# Mutational Analysis of a Nanobody Interface on Staphylococcal ComK

The most distinctive feature of the site is a pair of adjacent tyrosines in one strand of the target. The target was the competence protein ComK from *Staphylococcus*, and the sequence used may represent only one domain of it. ComK proteins are best known as regulators of genetic competence, the ability to take up DNA.

Target, ComK: MKVFLESRHLSLTLQTKQAKHLLKIRKLVPIFINSDITLFPIKPQRSPIQYYINAIPITGLKSKGTQTIIYFENATYITVNAPYLFIHKKWQESLTLSHHST

The binder was a nanobody, a single antibody domain that contacts its target mainly through three variable loops (CDR1 to CDR3).

Starting design, nanobody: QVKLQESGGGLVQPGESLTLSCAVSVRWFDLLWMGWYRQAPGKQREMVASIEDSPKKDYLDSVKGRFTVSRDNTKNTVKLQMNSLKPEDTAIYYCNALQMGPHFIAFYWGQGTQVTVSS

Predicted starting complex, target first:
């Protein structure tokens, strides 16, 4: 993530500090990039797979047992191993961050 | 489903060479951005080398001219050639894959391979 943001002239430390302050959260902090892209993490850093989801194109969520289906613009979707209420919270946090930052 | 398996680590003397290899278990390997990271005891994980799908390469300044990253899209492998090894290169080396989806970014990590350069 750090290297990815630096290629876009962004600082992970700065983006994370601003988002933690605004959202009053300490972990799994959304990252603002621009008006079209705000990414939220769904897995801890020690996981062998780290997913970051763009909240901006999300059009809906559906619970699937212990998983969540995330629907996007263009009738695409992904299924993630995270509870519905967690994903919904991260989606709303990301929209708040995006609104504040634009 | 994406599995990364590193190999080729070991114990060497200063000035010697090693080749690290990473096998990647996906058929869309040619779309991945690949990288090598390292973590020494008590230090943060740092990027050592990266290779994009358009094979643009990038290196940590301290390894430029000594390390070479390469990929073989027919064998789904990434290699790190490490020449003129120094004690400060001692670390666990991790293979990393970056998947750029239309609405997500995924980072996949291997388990790591130990490289030890005797002082």
């Amino acid at each position: 993530m750090k290297v990815f943001l630096e290629s876009r002239h962004l600082s992970l430390t700065l983006q994370t500090k601003q988002a933690k302050h605004l959202l009053k959260i300490r972990k799994l902090v959304p990252i603002f990039i621009n008006s079209d892209i705000t990414l939220f993490p769904i897995k801890p850093q020690r996981s062998p797979i780290q997913y970051y989801i763009n909240a901006i194109p999300i059009t809906g969520l559906k619970s699937k047992g212990t998983q969540t289906i995330i629907y996007f613009e263009n009738a695409t979707y992904i299924t993630v191993n995270a509870p519905y209420l967690f994903i919904h919270k991260k989606w709303q946090e990301s929209l708040t961050l995006s609104h504040h930052s634009t | 489903q994406v599995k990364l398996q590193e190999s080729g680590g070991g114990l060497v003397q200063p000035g010697e060479s090693l080749t690290l290899s990473c096998a990647v278990s996906v058929r869309w390997f040619d779309l991945l951005w690949m990288g090598w990271y390292r973590q020494a005891p008590g230090k943060q994980r740092e990027m050592v080398a990266s290779i994009e799908d358009s094979p643009k390469k990038d290196y940590l300044d301290s390894v430029k001219g000594r390390f070479t990253v390469s990929r073989d899209n027919t064998k789904n492998t990434v290699k790190l050639q490490m020449n003129s090894l120094k004690p400060e290169d001692t670390a666990i080396y991790y293979c990393n894959a970056l998947q750029m989806g239309p609405h997500f970014i995924a980072f996949y990590w291997g388990q790591g391979t130990q490289v030890t350069v005797s002082s």

Residues were numbered sequentially along each chain. The tyrosines were Tyr51 and Tyr52 of the target, within the strand stretch from Ile49 to Asn54. In the starting model, the nanobody's CDR3 ran along this stretch, and His103, Ile105 and Phe107 each formed backbone hydrogen bonds with it, to Asn54, Tyr52 and Gln50 respectively. Side chains of the same loop covered Tyr51, Ile53 and Phe72, while Met100 and Ile105 reached Phe4 on a nearby helix.

All structures and outcomes described here were calculated; none was measured at the bench. Each mutant was compared with the best design so far, which at the outset was the starting design.

## 1. Mutation A106W

The first mutation replaced Ala106, in the middle of the CDR3 stretch, with tryptophan. The mutant was a poorer predicted binder, and the starting design was retained. Ala106 had rested its small methyl group against Tyr51 of the target. With tryptophan, the model gave no dependable placement, so no new contacts could be read. The likeliest reason was size: the large indole may not have fitted where alanine had sat.

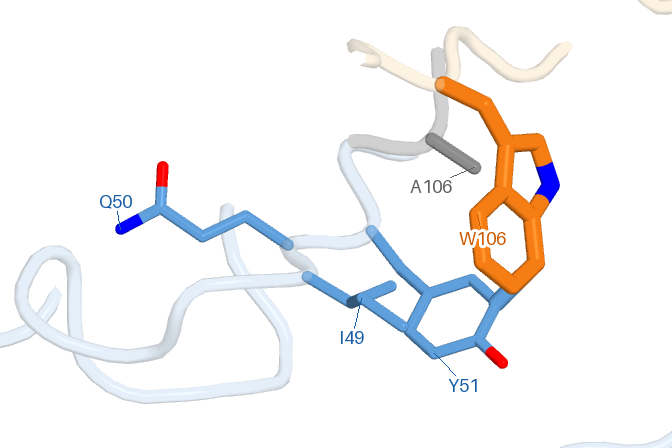
Close-up of A106W, with the old side chain in gray, the new one in orange and target residues Ile49, Gln50 and Tyr51 in blue. Dashes in these pictures mark polar contacts in a single prediction; a bond that most other predictions lack is treated as absent in the text.

## 2. Mutation F107H

Phe107, next along CDR3, was changed to histidine. This mutant too was a poorer predicted binder and was set aside. Phe107 had lain against Met1, Gln50 and Tyr52 of the target, and its backbone had hydrogen-bonded with that of Gln50. Histidine kept an aromatic ring but made it smaller and more polar. Because its modelled position was unreliable, the contacts did not show why the change was unfavorable.

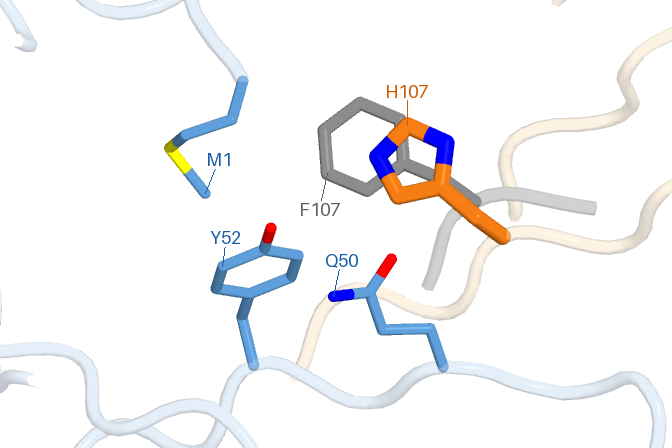
Close-up of F107H, with target residues Met1, Gln50 and Tyr52.

## 3. Mutation F104W

At Phe104, also in CDR3, tryptophan took the place of phenylalanine. The mutant was a better predicted binder and became the best design so far. Phe104 had packed on Tyr51 and Ile53 of the target. Trp104 kept Ile53, gave up Tyr51, and reached Phe72 and Ile78 instead. The binding pose shifted, and the binder's Phe107 and Trp109 lost their packing on Gln50 and Pro48. A plausible reason for the gain was the larger aromatic surface laid over a hydrophobic patch.

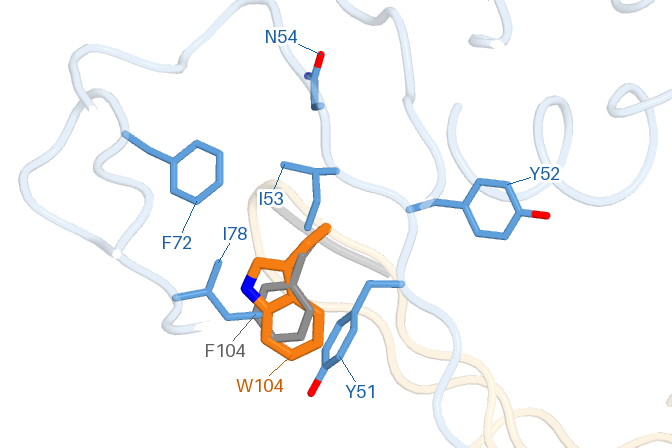
Close-up of F104W, with target residues Tyr51, Tyr52, Ile53, Asn54, Phe72 and Ile78.

## 4. Mutation H103V

With Trp104 in place, His103 was changed to valine. The mutant was a far poorer predicted binder, so His103 stayed. Its backbone had hydrogen-bonded with that of Asn54, and its side chain had packed on Pro57 and Phe72 of the target. Valine is smaller and lacks an aromatic ring, so it probably could not replace that packing. No trustworthy pose was obtained, however, and the fate of the backbone bond remained unknown.

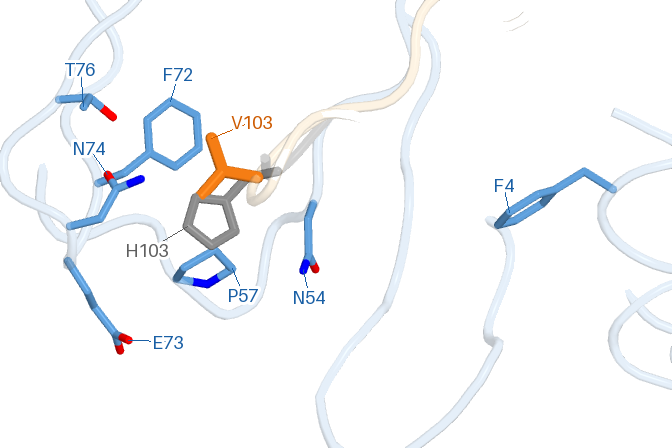
Close-up of H103V, with target residues Phe4, Asn54, Pro57, Phe72, Glu73, Asn74 and Thr76.

## 5. Mutation I105G

Ile105, at the center of the CDR3 stretch, was reduced to glycine. The result was a far poorer predicted binder, and the mutation was not kept. In the best design so far, the recorded contact of Ile105 was a backbone hydrogen bond with Tyr52 of the target. Glycine could in principle make the same bond, but it has no side chain and leaves the backbone more flexible. Either loss may have contributed; the mutant's uncertain pose could not separate them.

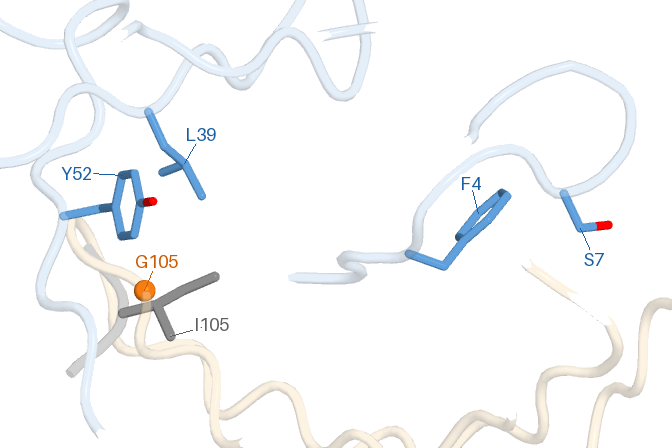
Close-up of I105G, with target residues Phe4, Ser7, Leu39 and Tyr52.

## 6. Mutation W104Y

The new Trp104 was then replaced by tyrosine. This mutant was a poorer predicted binder, and Trp104 was retained. Tyrosine still packed on Ile53 and Ile78 of the target and regained Tyr51, but it lost Phe72 as the pose shifted. Like the original phenylalanine, it offered less aromatic surface than tryptophan, which may explain why both ranked below it.

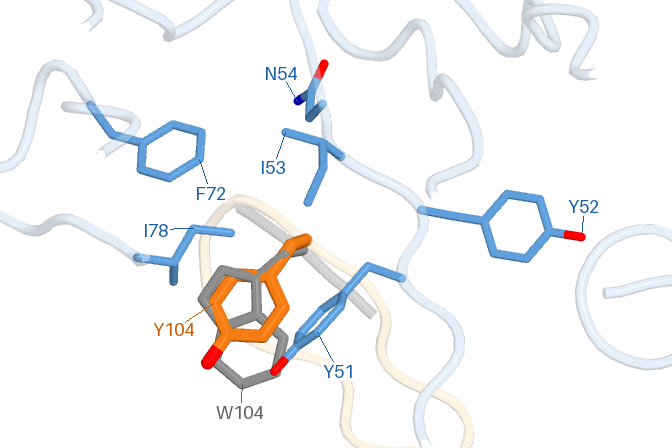
Close-up of W104Y, with target residues Tyr51, Tyr52, Ile53, Asn54, Phe72 and Ile78.

## 7. Mutation F107Q

Position 107 was revisited, this time with glutamine in place of phenylalanine. The mutant was a better predicted binder and replaced the best design so far, now carrying F104W and F107Q. The backbone hydrogen bond with Gln50 of the target survived. The glutamine side chain added hydrogen bonds to the backbone of Met1 and to Gln50, although packing on Tyr52 was no longer seen. The pose also shifted, bringing the binder's Trp33 against Val3 and Ser7 and its Ser50 against Val3. The gain probably reflected the amide's ability to bond with polar groups there, though the added helix contacts may have mattered as well.

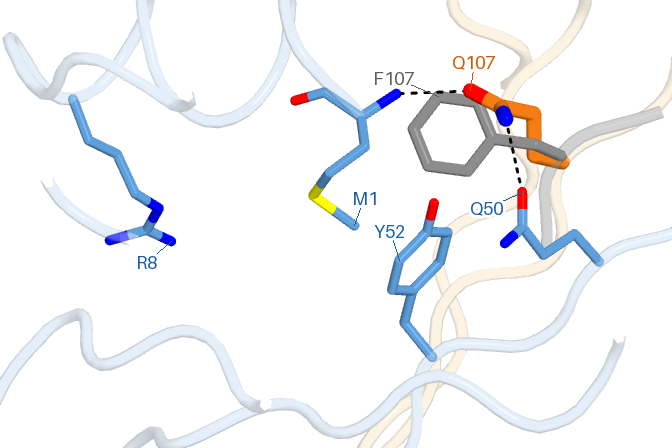
Close-up of F107Q, with target residues Met1, Arg8, Gln50 and Tyr52.

## 8. Mutation A106D

Ala106 was next changed to aspartate. The mutant was a far poorer predicted binder, and alanine remained. The lost partner was again Tyr51 of the target, against which the methyl group had packed. Aspartate is modest in size but negatively charged, and burying that charge beside an aromatic ring was probably costly. The model did not place the mutant with confidence.

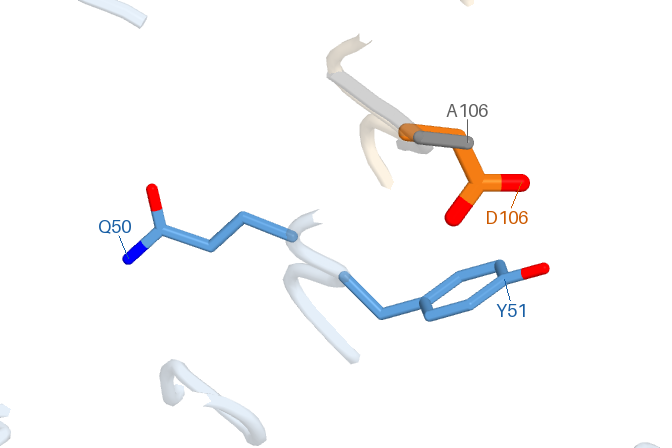
Close-up of A106D, the variant laid onto the earlier design's pose, with target residues Gln50 and Tyr51.

## 9. Mutation W33T

The next mutation lay in CDR1, where Trp33 became threonine. It gave a poorer predicted binder and was not carried forward. Trp33 had packed on Val3, Phe4 and Ser7 along the target's helix, whereas Thr33 held no lasting contact. Ser50 of the binder also lost Val3. One unfavorable feature disappeared too, the closeness of the binder's Asp58 to the like-charged Glu6, but this did not rescue the mutant. Threonine was probably too small to cover the helix as tryptophan had.

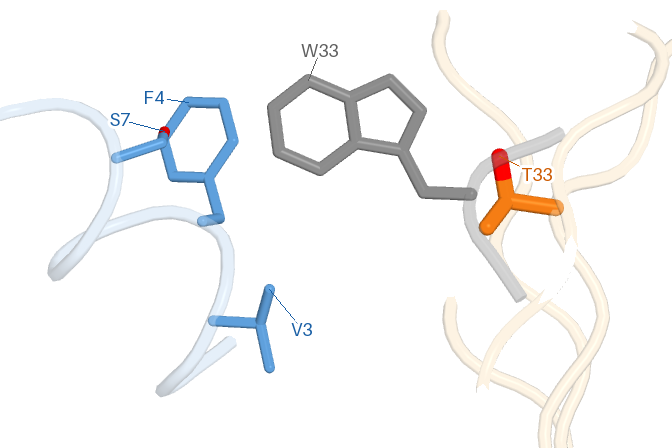
Close-up of W33T, with target residues Val3, Phe4 and Ser7.

## 10. Mutation A106V

Position 106 was then given a valine. The mutant was a better predicted binder and became the best design so far, with F104W, F107Q and A106V together. Val106 still packed on Tyr51 of the target. Elsewhere, the binder's Trp104 packed on Phe72 and Tyr77, and Trp109 gained a hydrogen bond to Gln50. Valine adds a little hydrophobic surface without tryptophan's bulk or aspartate's charge, which probably suited the space beside Tyr51.

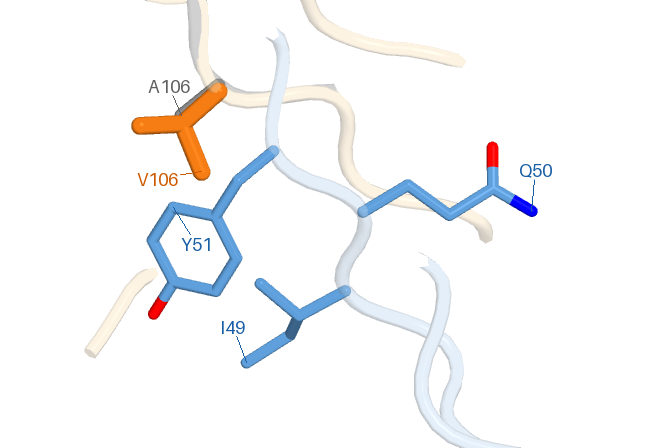
Close-up of A106V, with target residues Ile49, Gln50 and Tyr51.

## 11. Mutation I105T

Ile105 was changed to threonine. The mutant was a far poorer predicted binder, and isoleucine was kept. In the best design so far, Ile105 packed on Met1 and Phe4 of the target while its backbone hydrogen-bonded with that of Tyr52. Threonine is also branched, but it is smaller and carries a hydroxyl group, probably a poor exchange against two hydrophobic side chains. The mutant's pose was too uncertain to show which contacts remained.

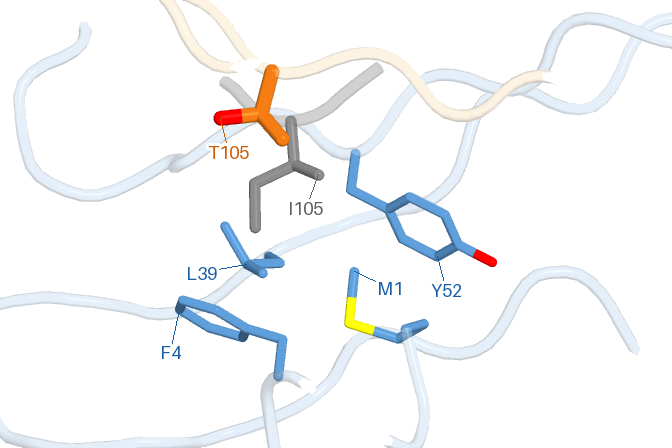
Close-up of I105T, the variant laid onto the earlier design's pose, with target residues Met1, Phe4, Leu39 and Tyr52.

## 12. Mutation I105P

The same isoleucine was replaced by proline. This was again a far poorer predicted binder, and the best design so far was unchanged. The contacts at stake were those to Met1, Phe4 and the backbone of Tyr52 on the target. Proline is hydrophobic, but its ring restricts the backbone and it has no backbone N–H, so it was probably ill suited to a strand-pairing position. No reliable pose was available to test this.

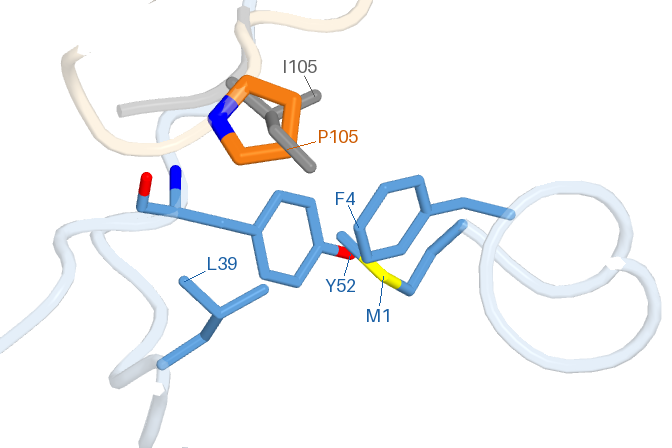
Close-up of I105P, the variant laid onto the earlier design's pose, with target residues Met1, Phe4, Leu39 and Tyr52.

## 13. Mutation Q107F

Gln107 was returned to phenylalanine, now alongside Trp104 and Val106. The mutant was a poorer predicted binder, and glutamine stayed. Phenylalanine packed on Met1 and Tyr52 of the target and kept the backbone bond with Gln50, but the side-chain hydrogen bonds to Gln50 and the backbone of Met1 were gone. The binder's Trp33 and Ser50 also lost packing on the helix. Hydrophobic contact apparently did not make up for the lost polar bonds.

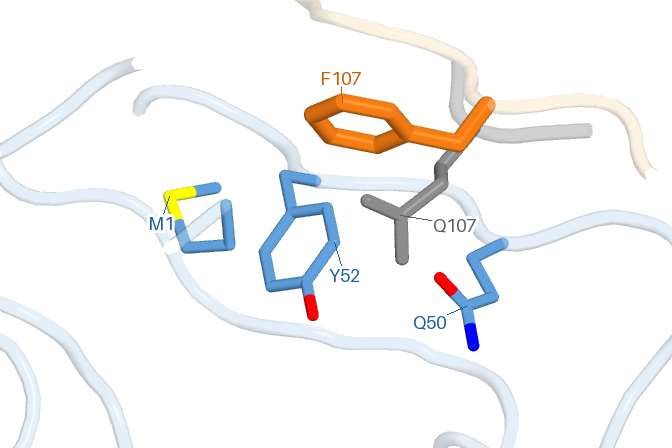
Close-up of Q107F, with target residues Met1, Gln50 and Tyr52.

## 14. Mutation Q107G

Glycine was tried at the same position. The mutant was a far poorer predicted binder and was discarded. Its backbone still hydrogen-bonded with that of Gln50 of the target, but every side-chain contact with Met1, Gln50 and Tyr52 was lost. Ile105 of the binder also left Met1, and Trp109 lost both Pro48 and its bond to Gln50. The backbone bond alone was evidently not enough in the model, probably because this position also needs a side chain.

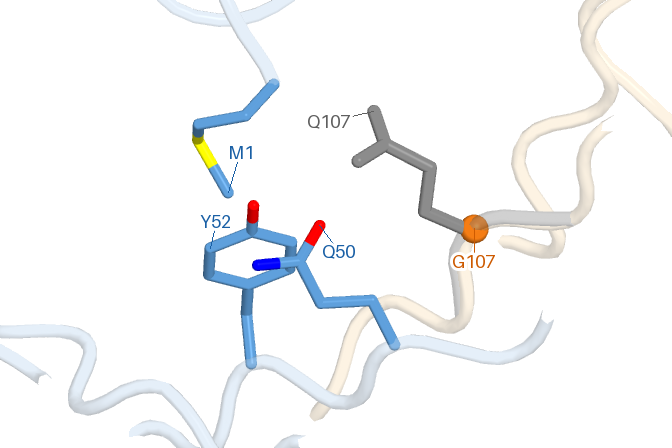
Close-up of Q107G, with target residues Met1, Gln50 and Tyr52.

## 15. Mutation L98P

Leu98, near the start of CDR3, was changed to proline. The mutant was a far poorer predicted binder, and leucine was retained. Leu98 had made only marginal contact with Met1 and Phe4 of the target, and Pro98 made none that lasted. Glu52 of the binder gained packing on Val3, but Trp33 lost Ser7, Ser50 lost Val3 and Ile105 lost Met1. So small a direct contact could hardly account for the drop; proline's rigidity may have disturbed the loop.

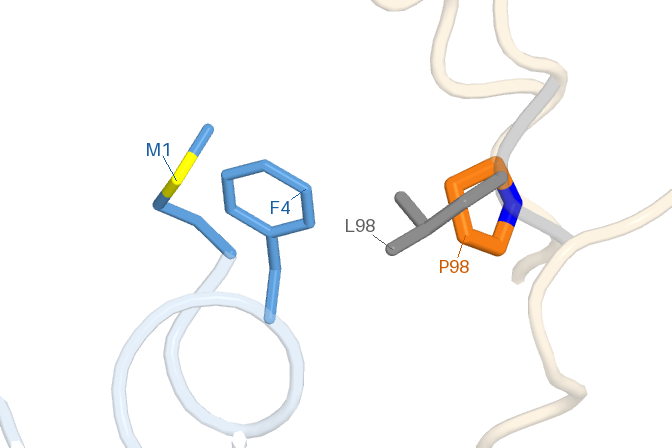
Close-up of L98P, with target residues Met1 and Phe4.

## 16. Mutation Q107P

Proline was also placed at position 107. The mutant was a far poorer predicted binder, leaving Gln107 in the best design so far. Glutamine had supplied side-chain hydrogen bonds to Gln50 and the backbone of Met1, packing on Tyr52, and a backbone bond with Gln50 of the target. Proline has no amide side chain and no backbone N–H, so it probably could not reproduce this set. Its pose was not reliably defined.

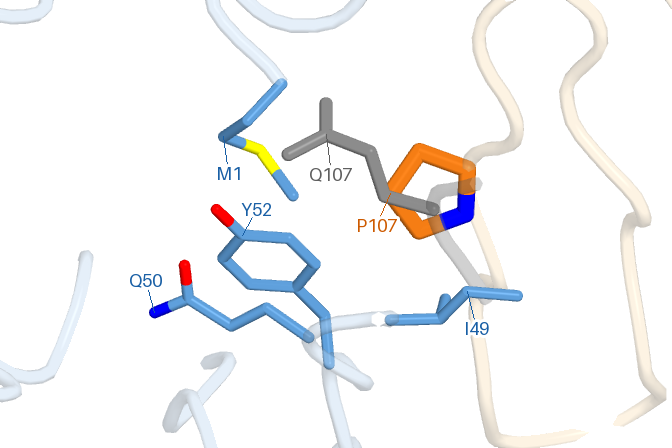
Close-up of Q107P, with target residues Met1, Ile49, Gln50 and Tyr52.

## 17. Mutation Y108K

Tyr108, at the end of CDR3, was replaced by lysine. The mutant was a poorer predicted binder and was not adopted. Both side chains packed on Ile49 of the target, but Ile105 of the binder lost Met1 in the mutant. A flexible, charged lysine was probably a weaker partner for the hydrophobic isoleucine than a tyrosine ring.

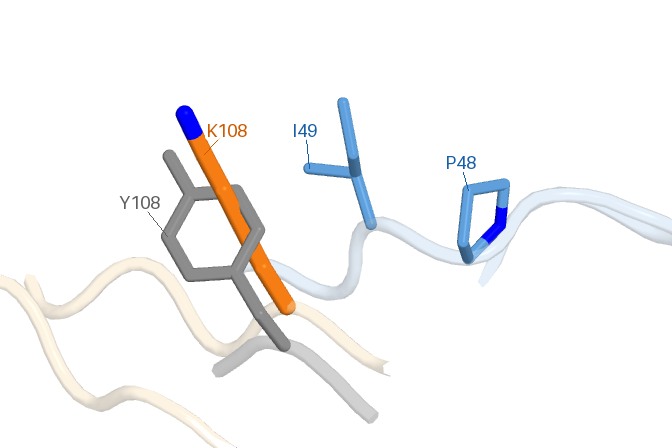
Close-up of Y108K, with target residues Pro48 and Ile49.

## 18. Mutation S50N

In CDR2, Ser50 was changed to asparagine. The mutant was neither a better nor a poorer predicted binder, and the best design so far kept its serine. Both residues packed on Val3 of the target helix. Their shared small-to-medium size and polarity were consistent with the unchanged outcome.

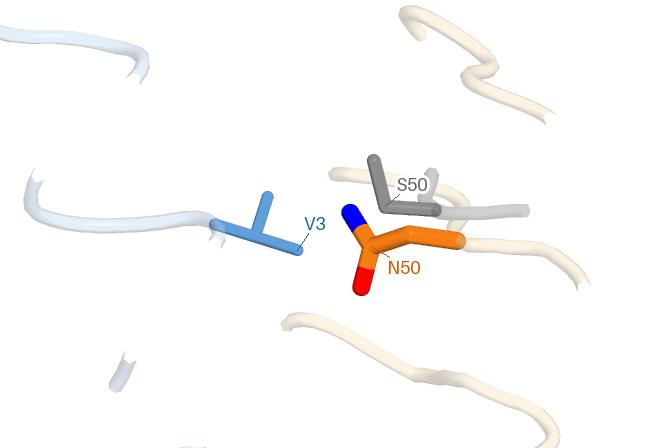
Close-up of S50N, with target residue Val3.

## 19. Mutation P102Y

Pro102, just before His103 in CDR3, was changed to tyrosine. The mutant was a poorer predicted binder, and proline was retained. Pro102 had made no lasting contact with the target, whereas Tyr102 packed on Asn74. The added contact therefore did not explain the loss, and its cause remained open.

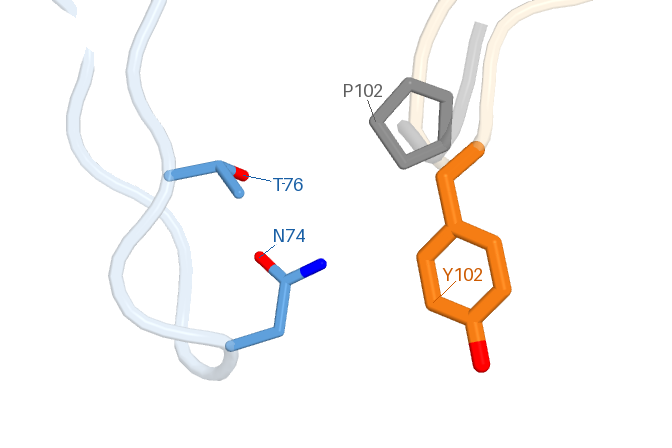
Close-up of P102Y, with target residues Asn74 and Thr76.

The overall best design was thus the mutant from trial 10, which combined F104W, F107Q and A106V. It was a far better predicted binder than the starting design, although its modelled interface was only moderately certain.

Final design, nanobody: QVKLQESGGGLVQPGESLTLSCAVSVRWFDLLWMGWYRQAPGKQREMVASIEDSPKKDYLDSVKGRFTVSRDNTKNTVKLQMNSLKPEDTAIYYCNALQMGPHWIVQYWGQGTQVTVSS

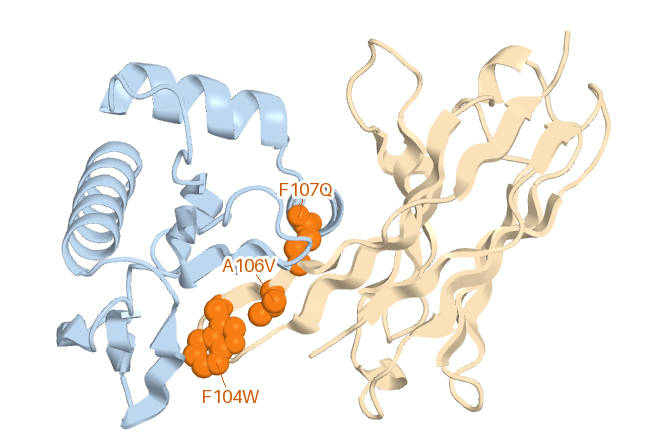
The whole final complex, with the target in pale blue, the binder in pale orange and the side chains that differ from the start as orange spheres.

## What this target wants from a binder

The predictions favored a CDR3 that paired its backbone with the target strand from Gln50 to Asn54 while its side chains met the surroundings. Position 104 favored tryptophan over phenylalanine and tyrosine, consistent with a broad aromatic surface over Ile53, Phe72 and Ile78. Position 106, against Tyr51, favored a small hydrophobic residue: valine ranked above alanine, while tryptophan and aspartate ranked lower.

Position 107 favored glutamine, whose side chain could bond to Gln50 and the backbone of Met1. Polarity alone was not sufficient, since histidine fared poorly in the starting design, and glycine and proline were strongly disfavored. Position 105 favored isoleucine; glycine, threonine and proline all led to large predicted losses. His103 was also best kept, though only valine was tested in its place.

Around this core, the predictions favored Trp33 over threonine against the helix and Tyr108 over lysine against Ile49, while position 50 tolerated serine or asparagine equally. Proline was best avoided at positions 98, 105 and 107, whereas the existing Pro102 was better left alone. Extra contacts did not guarantee a gain, as P102Y showed, and shifts in pose meant that some benefits could not be assigned to a single contact. These preferences remain computational until binding is tested.